A binder for this site on Immunity protein 51 faces two kinds of chemistry at once: a largely hydrophobic patch on the target's strands, and a set of loops and helices rich in aspartate and glutamate. All structures and outcomes here come from computation, not measurement.

Target sequence: MEAYNFETTIKPFFWVASEKTFSVCLNAGTYKPDIFDWRKDEGFEGNGYDWVSLAKVFVNEKRPDIAEEIKFDPEADMFCAYSSNPEKLKEFVLDFKKTCEDELAIQDLFSRAELD

Starting minibinder, 93 residues: SSEAERIIEEARGLKEEFEKFDLTEEEVKGATLEELEAIDVEEVENIVNRIIDLLKRLRELVSPKIFFEVVLQFKKAFRVFHDIKKELFRARQ

This is the structural model for those sequences.
Amino acid sequence: MEAYNFETTIKPFFWVASEKTFSVCLNAGTYKPDIFDWRKDEGFEGNGYDWVSLAKVFVNEKRPDIAEEIKFDPEADMFCAYSSNPEKLKEFVLDFKKTCEDELAIQDLFSRAELD
Amino acid sequence: SSEAERIIEEARGLKEEFEKFDLTEEEVKGATLEELEAIDVEEVENIVNRIIDLLKRLRELVSPKIFFEVVLQFKKAFRVFHDIKKELFRARQ
């Protein structure tokens, strides 16, 4: 169980608890910005909206069991995912970060992302 | 007041400058190429990028919760500028 170390483990993603809603966010450009480079001619620039496009492919293909629990609300250079279910949101960000660290896996998923 | 407060006030001033363009997401998404090109996109970009640069500095000065709450104040400006870039890209294809 990694609960007390969770916020450190998910860096550079950061956790926000707000009333009955939980959010996990990333400032785009600070983490693996090169993921988006090869599709730049399609309009991807690596902003928060592009991170959502990638995260949608990830959750729908790799974690369909939690897909309905996870919503996205990007803000310019800030990726944001939110849920009322903190346990599922924690599972999402841990698995998503792990997949981002796997260059072949994340590039394969990104190949199917749609421009928002 | 702290450096964080000065940054927030400067960003809010830039938001007021952005608001002078009187743009909505709906207007941008429905705009023709000619209407999009009539927007002073260079100036909108300058304003929004200066807000973003200020917020990147703020991120290092405040808690993640405070940072998140401040960023929400600029949501409309960020979305509108994103939509301008996206619609111009699409229209020029």

The binder meets the target mainly through helix 5, which runs from the strand patch, past the target's D73–A76 loop, to its Y49, E45 and E42. Each candidate is compared with the parent, the best design so far.

The first candidate carries R59L, in helix 4, where the arginine rests against target N27. Flag on R59L: predicted affinity is about the same, so the parent stays. The leucine meets target F14 instead, and binder K86 reaches target L115, but binder F68 loses target S23 and M78, and V71 also loses M78. These shifts may cancel out.

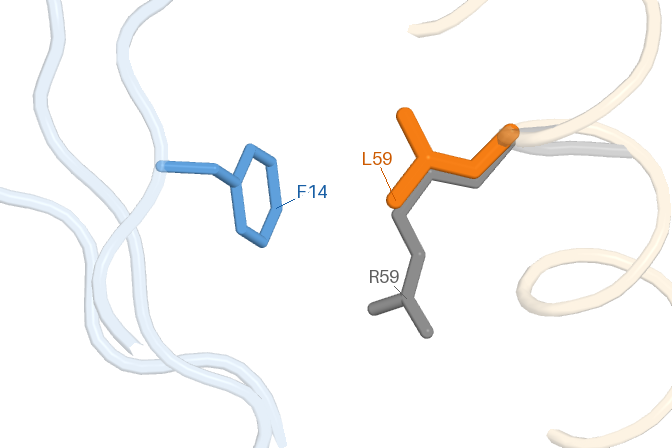
R59L beside target F14, with the old binder laid onto the new pose (old side chain gray, new one orange, target residues blue). Each close-up shows one of several predicted models, with close polar atoms joined by dashes; the description keeps to bonds found in a majority of the models.

F78I replaces a helix 5 ring that lies against target E75 and A76. Owing to F78I, the modelled complex weakens, and the change is dropped. The variant cannot be placed reliably; perhaps a smaller, β-branched side chain covers this loop less well than a flat ring.

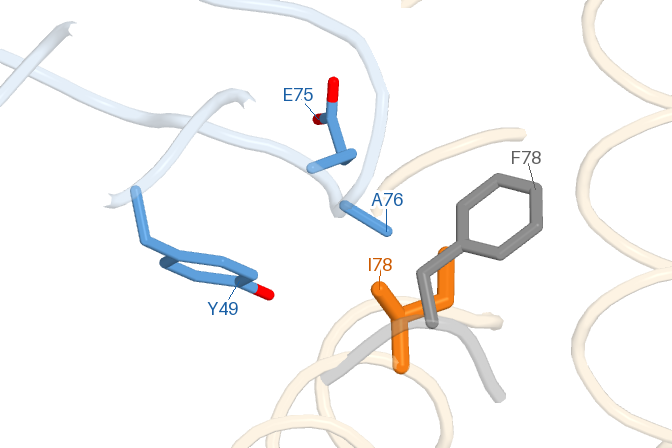
F78I with target Y49, E75 and A76.

P64Q alters a proline early in helix 5 that touches target F14. The computed verdict on P64Q is inconsequential, and the proline stays. Glutamine touches F14 too, suggesting that this contact does not require the proline ring.

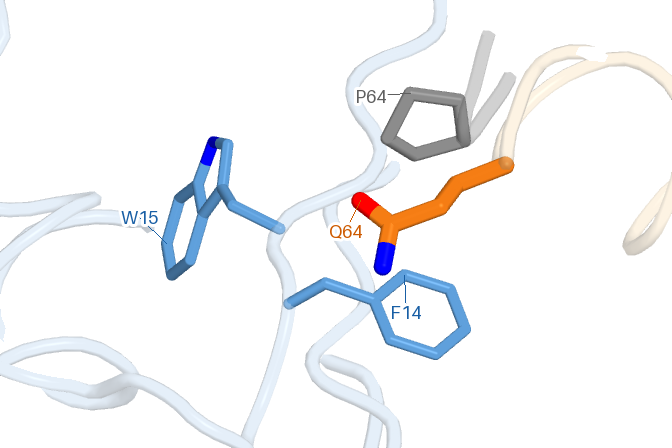
P64Q with target F14 and W15.

K75Y replaces a helix 5 lysine that forms a salt bridge with target D73 and leans on E75. Here's the takeaway for K75Y: predicted binding deteriorates, so the parent stands. No dependable pose emerges. Tyrosine has no positive charge to offer the acidic loop, a likely cause.

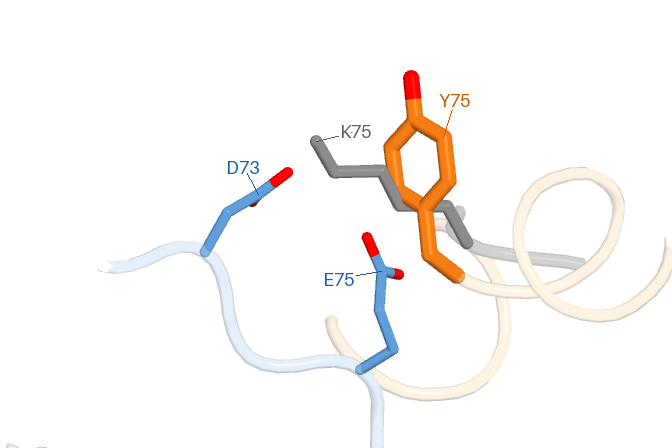
K75Y laid onto the parent's pose, with target D73 and E75.

One turn along, R79L changes an arginine that lies against target Y49. Flag on R79L: a predicted affinity loss, and it is set aside. The new contacts are uncertain, but leucine may lack the reach and charge that suit this acidic surface.

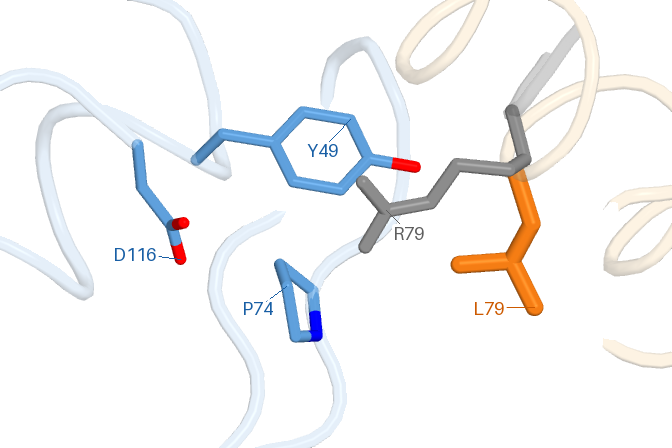
R79L with target Y49, P74 and D116.

R79I puts isoleucine in place of the same arginine beside target Y49. With R79I, the complex is expected to weaken, and the arginine remains. Again the pose is unresolved. Two differently branched hydrophobes both fall short, which points to the loss of arginine more than to either shape.

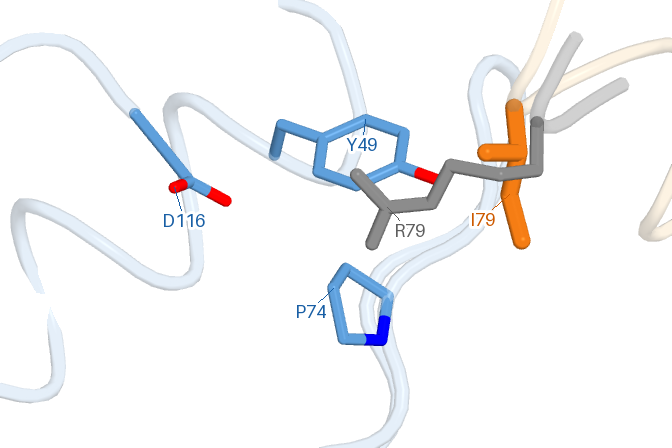
R79I with target Y49, P74 and D116.

F89K sits near the end of helix 5, where the phenylalanine touches target E42. For F89K, the predicted verdict is inconsequential, and the parent is retained. Lysine contacts target E42 and G43 and hydrogen bonds to the backbone of D41. It finds no salt bridge, and its new contacts may only make up for the ring.

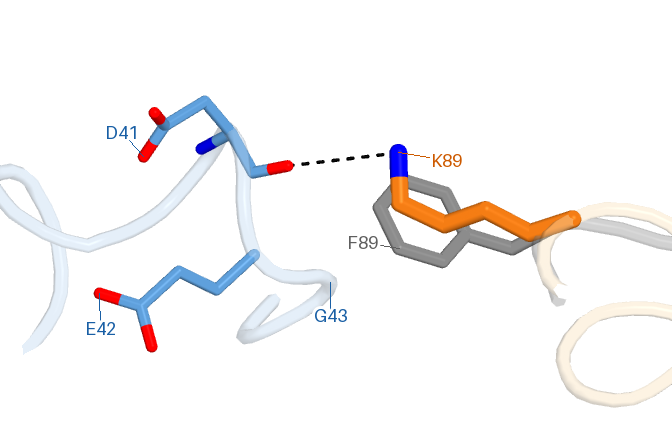
F89K with target D41, E42 and G43.

K75I returns to the lysine that pairs with target D73 and touches E75. The takeaway for K75I is that modelled binding deteriorates, and the lysine stays. The variant has no trustworthy pose. With an aromatic and an aliphatic replacement both faring worse, the missing charge is the simplest explanation.

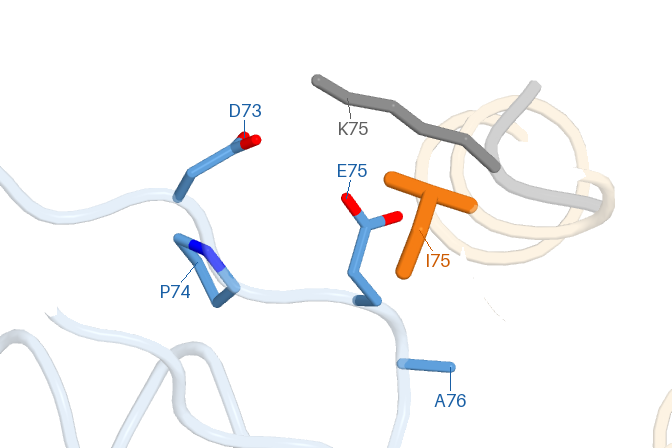
K75I laid onto the parent's pose, with target D73, P74, E75 and A76.

H82Y enlarges a helix 5 ring that sits against target Y49. Flag on H82Y: no appreciable shift in computed affinity, so it is not adopted. Tyrosine keeps Y49, touches target D116 and hydrogen bonds to its backbone, to which binder R79 also gains a bond. Either ring seems to fit, and the extra contacts bring no evident benefit.

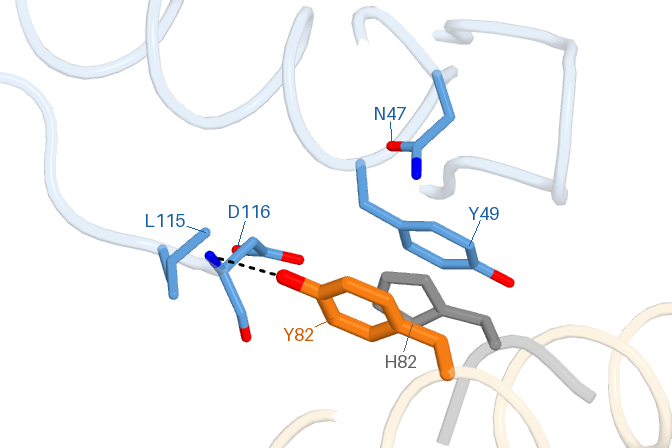
H82Y with target N47, Y49, L115 and D116.

F68D changes the helix 5 residue nestled among target V16, S23, C25, M78 and C80. Owing to F68D, the predicted complex weakens, and the candidate is discarded. Its placement is uncertain. Aspartate would leave much of the patch uncovered, and burying its charge there is probably costly.

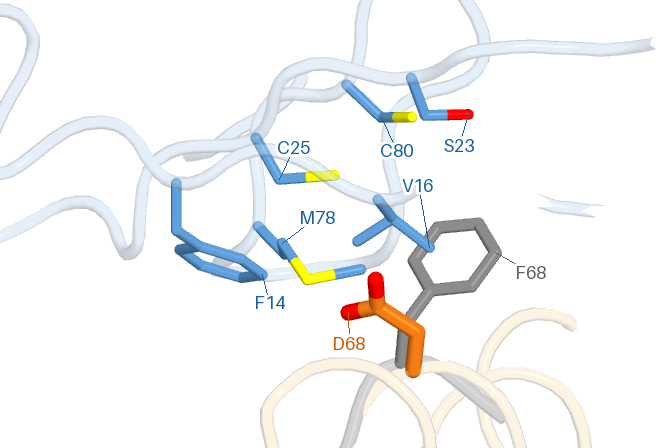
F68D laid onto the parent's pose, with target F14, V16, S23, C25, M78 and C80.

F89L revisits the phenylalanine next to target E42. The computed verdict on F89L is beneficial, and this candidate becomes the parent. Leucine only grazes target E42 and G43, so the contacts do not explain the gain. Leucine favors helices, but so does lysine, which brought no gain here.

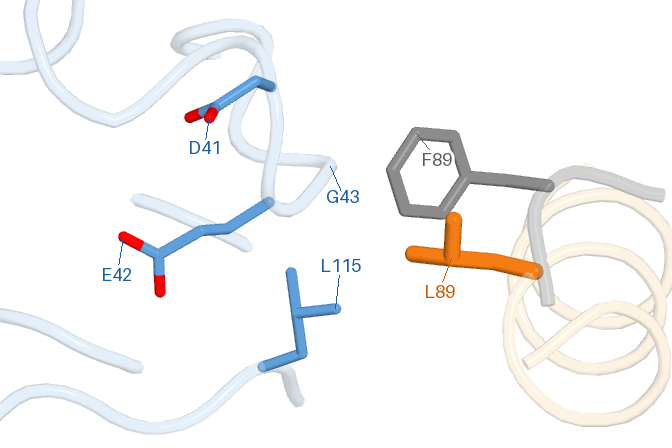
F89L with target D41, E42, G43 and L115.

V70T alters a helix 5 valine that has no consistent contact with the target. Here's the takeaway for V70T: predicted binding improves, and the change joins F89L in the parent. Threonine also stays clear of the target, so contacts offer no explanation. Swapping a methyl for a hydroxyl might act through the binder's own structure.

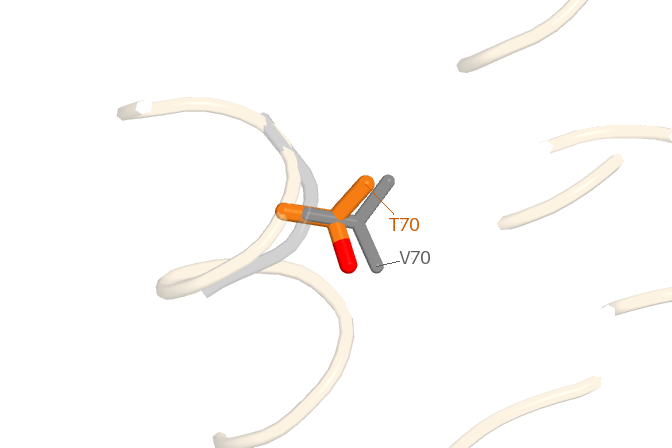
V70T, with no target residue close enough to be drawn.

L72I reshapes a helix 5 leucine that rests on target E75. Flag on L72I: expected affinity holds about level, and the parent is unchanged. Isoleucine merely brushes E75, suggesting that nonpolar contact with this glutamate contributes little.

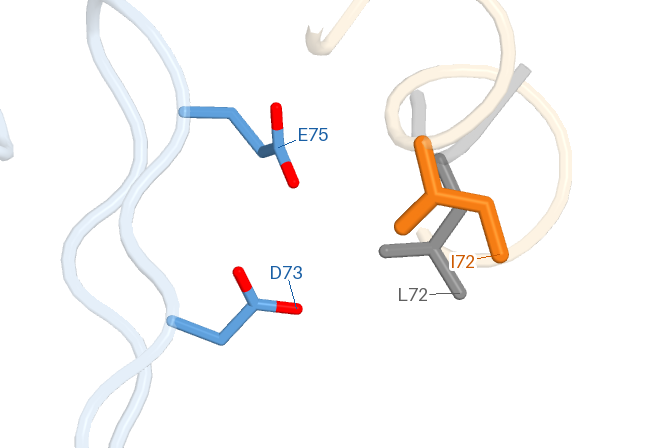
L72I with target D73 and E75.

H82V exchanges the histidine against target Y49 for valine. Owing to H82V, the modelled complex weakens sharply, and the histidine is kept. No reliable pose is found. Since tyrosine is tolerated here, the position probably needs a ring, or at least more reach or polarity than valine has.

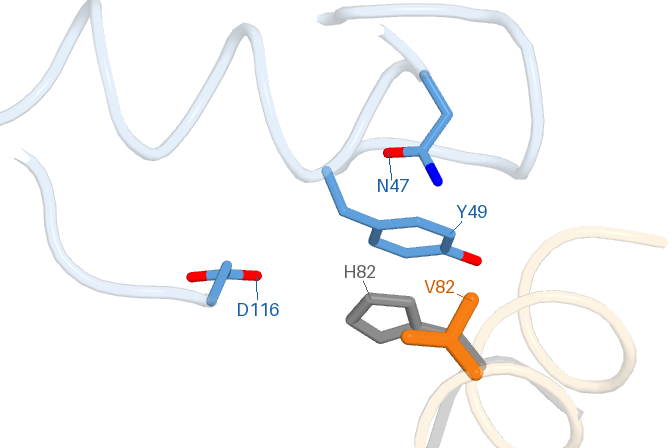
H82V laid onto the parent's pose, with target N47, Y49 and D116.

K85Y replaces the helix 5 lysine that forms a salt bridge with target E45. For K85Y, the predicted verdict is strongly detrimental, and the change is dropped. Tyrosine still touches E45 and hydrogen bonds to it, but a neutral hydroxyl appears to be a poor substitute for a charge pair.

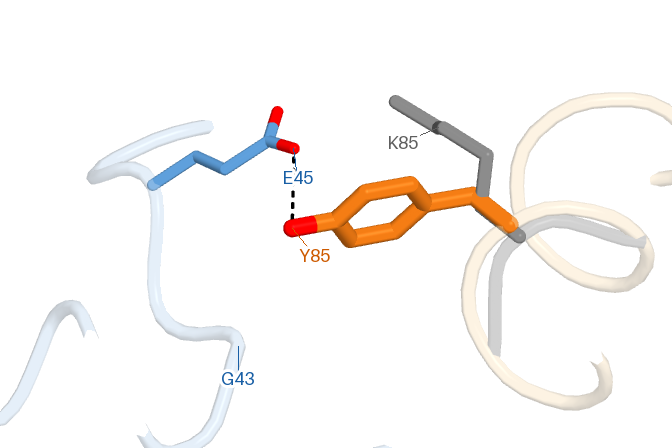
K85Y with target G43 and E45.

In helix 4, K56L replaces a lysine paired with target D77. The takeaway for K56L is that computed binding deteriorates, so the lysine remains. Leucine makes no lasting target contact. Binder I52 also loses target A76, and binder R79 loses its hydrogen bond to the target's D116 backbone, so the salt bridge may help seat the wider interface.

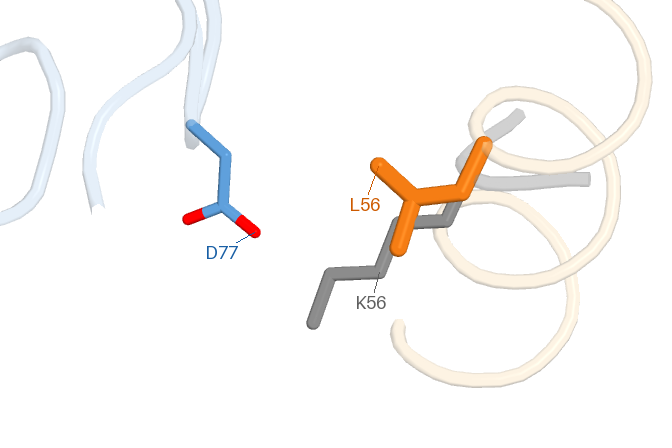
K56L with target D77.

L72K puts lysine in place of the leucine resting on target E75. Flag on L72K: a large predicted affinity gain, making this candidate the parent. The lysine still lies along E75, forms salt bridges with target D73 and E75, and hydrogen bonds to the D73 backbone. Binder K75 gains a salt bridge with E75 as well. Given that isoleucine made little difference, charge matched to the acidic loop is the likely reason.

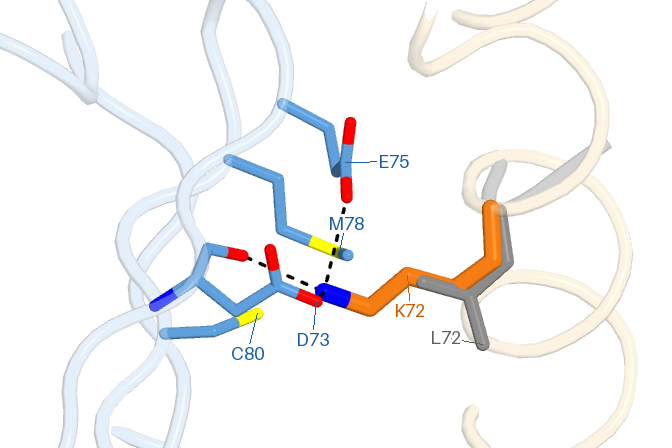
L72K with target D73, E75, M78 and C80.

The best design overall combines F89L, V70T and L72K. It is predicted to be far better than the start, and its interface is modelled with confidence.

Final sequence: SSEAERIIEEARGLKEEFEKFDLTEEEVKGATLEELEAIDVEEVENIVNRIIDLLKRLRELVSPKIFFETVKQFKKAFRVFHDIKKELLRARQ

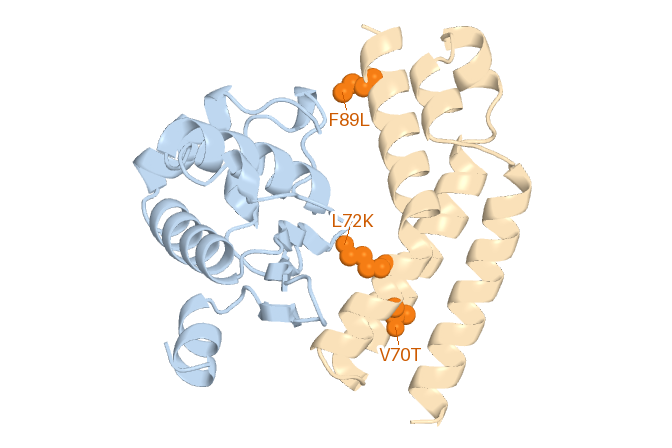
The final complex, with the target pale blue, the binder pale orange and the side chains that differ from the start as orange spheres.

Against this target, the predictions favor a helix with hydrophobic side chains over the strands and positive charges opposite particular carboxylates. Binder F68 supplies a large nonpolar ring for the patch around target V16, C25, M78 and C80, flanked by binder F67 and V71. Lysines suit binder positions 72 and 75, facing target D73 and E75, as well as 56, facing D77, and 85, facing E45. Around target Y49, the favored binder residues are phenylalanine at 78, histidine or tyrosine at 82, and arginine at 79, which pairs with target D116 in the final model.

Binder positions 59 and 64 tolerate the replacements tried, while leucine at 89 and threonine at 70 are favored for reasons the contacts do not reveal. The predictions argue against putting an acid in the hydrophobic patch, trading the rings at 78 and 82 for β-branched side chains, or replacing a salt-bridging residue with a neutral one, even one that can hydrogen bond. Added positive charge appears to pay where it reaches a carboxylate, as at 72, and to do little where it only lies near one, as at 89.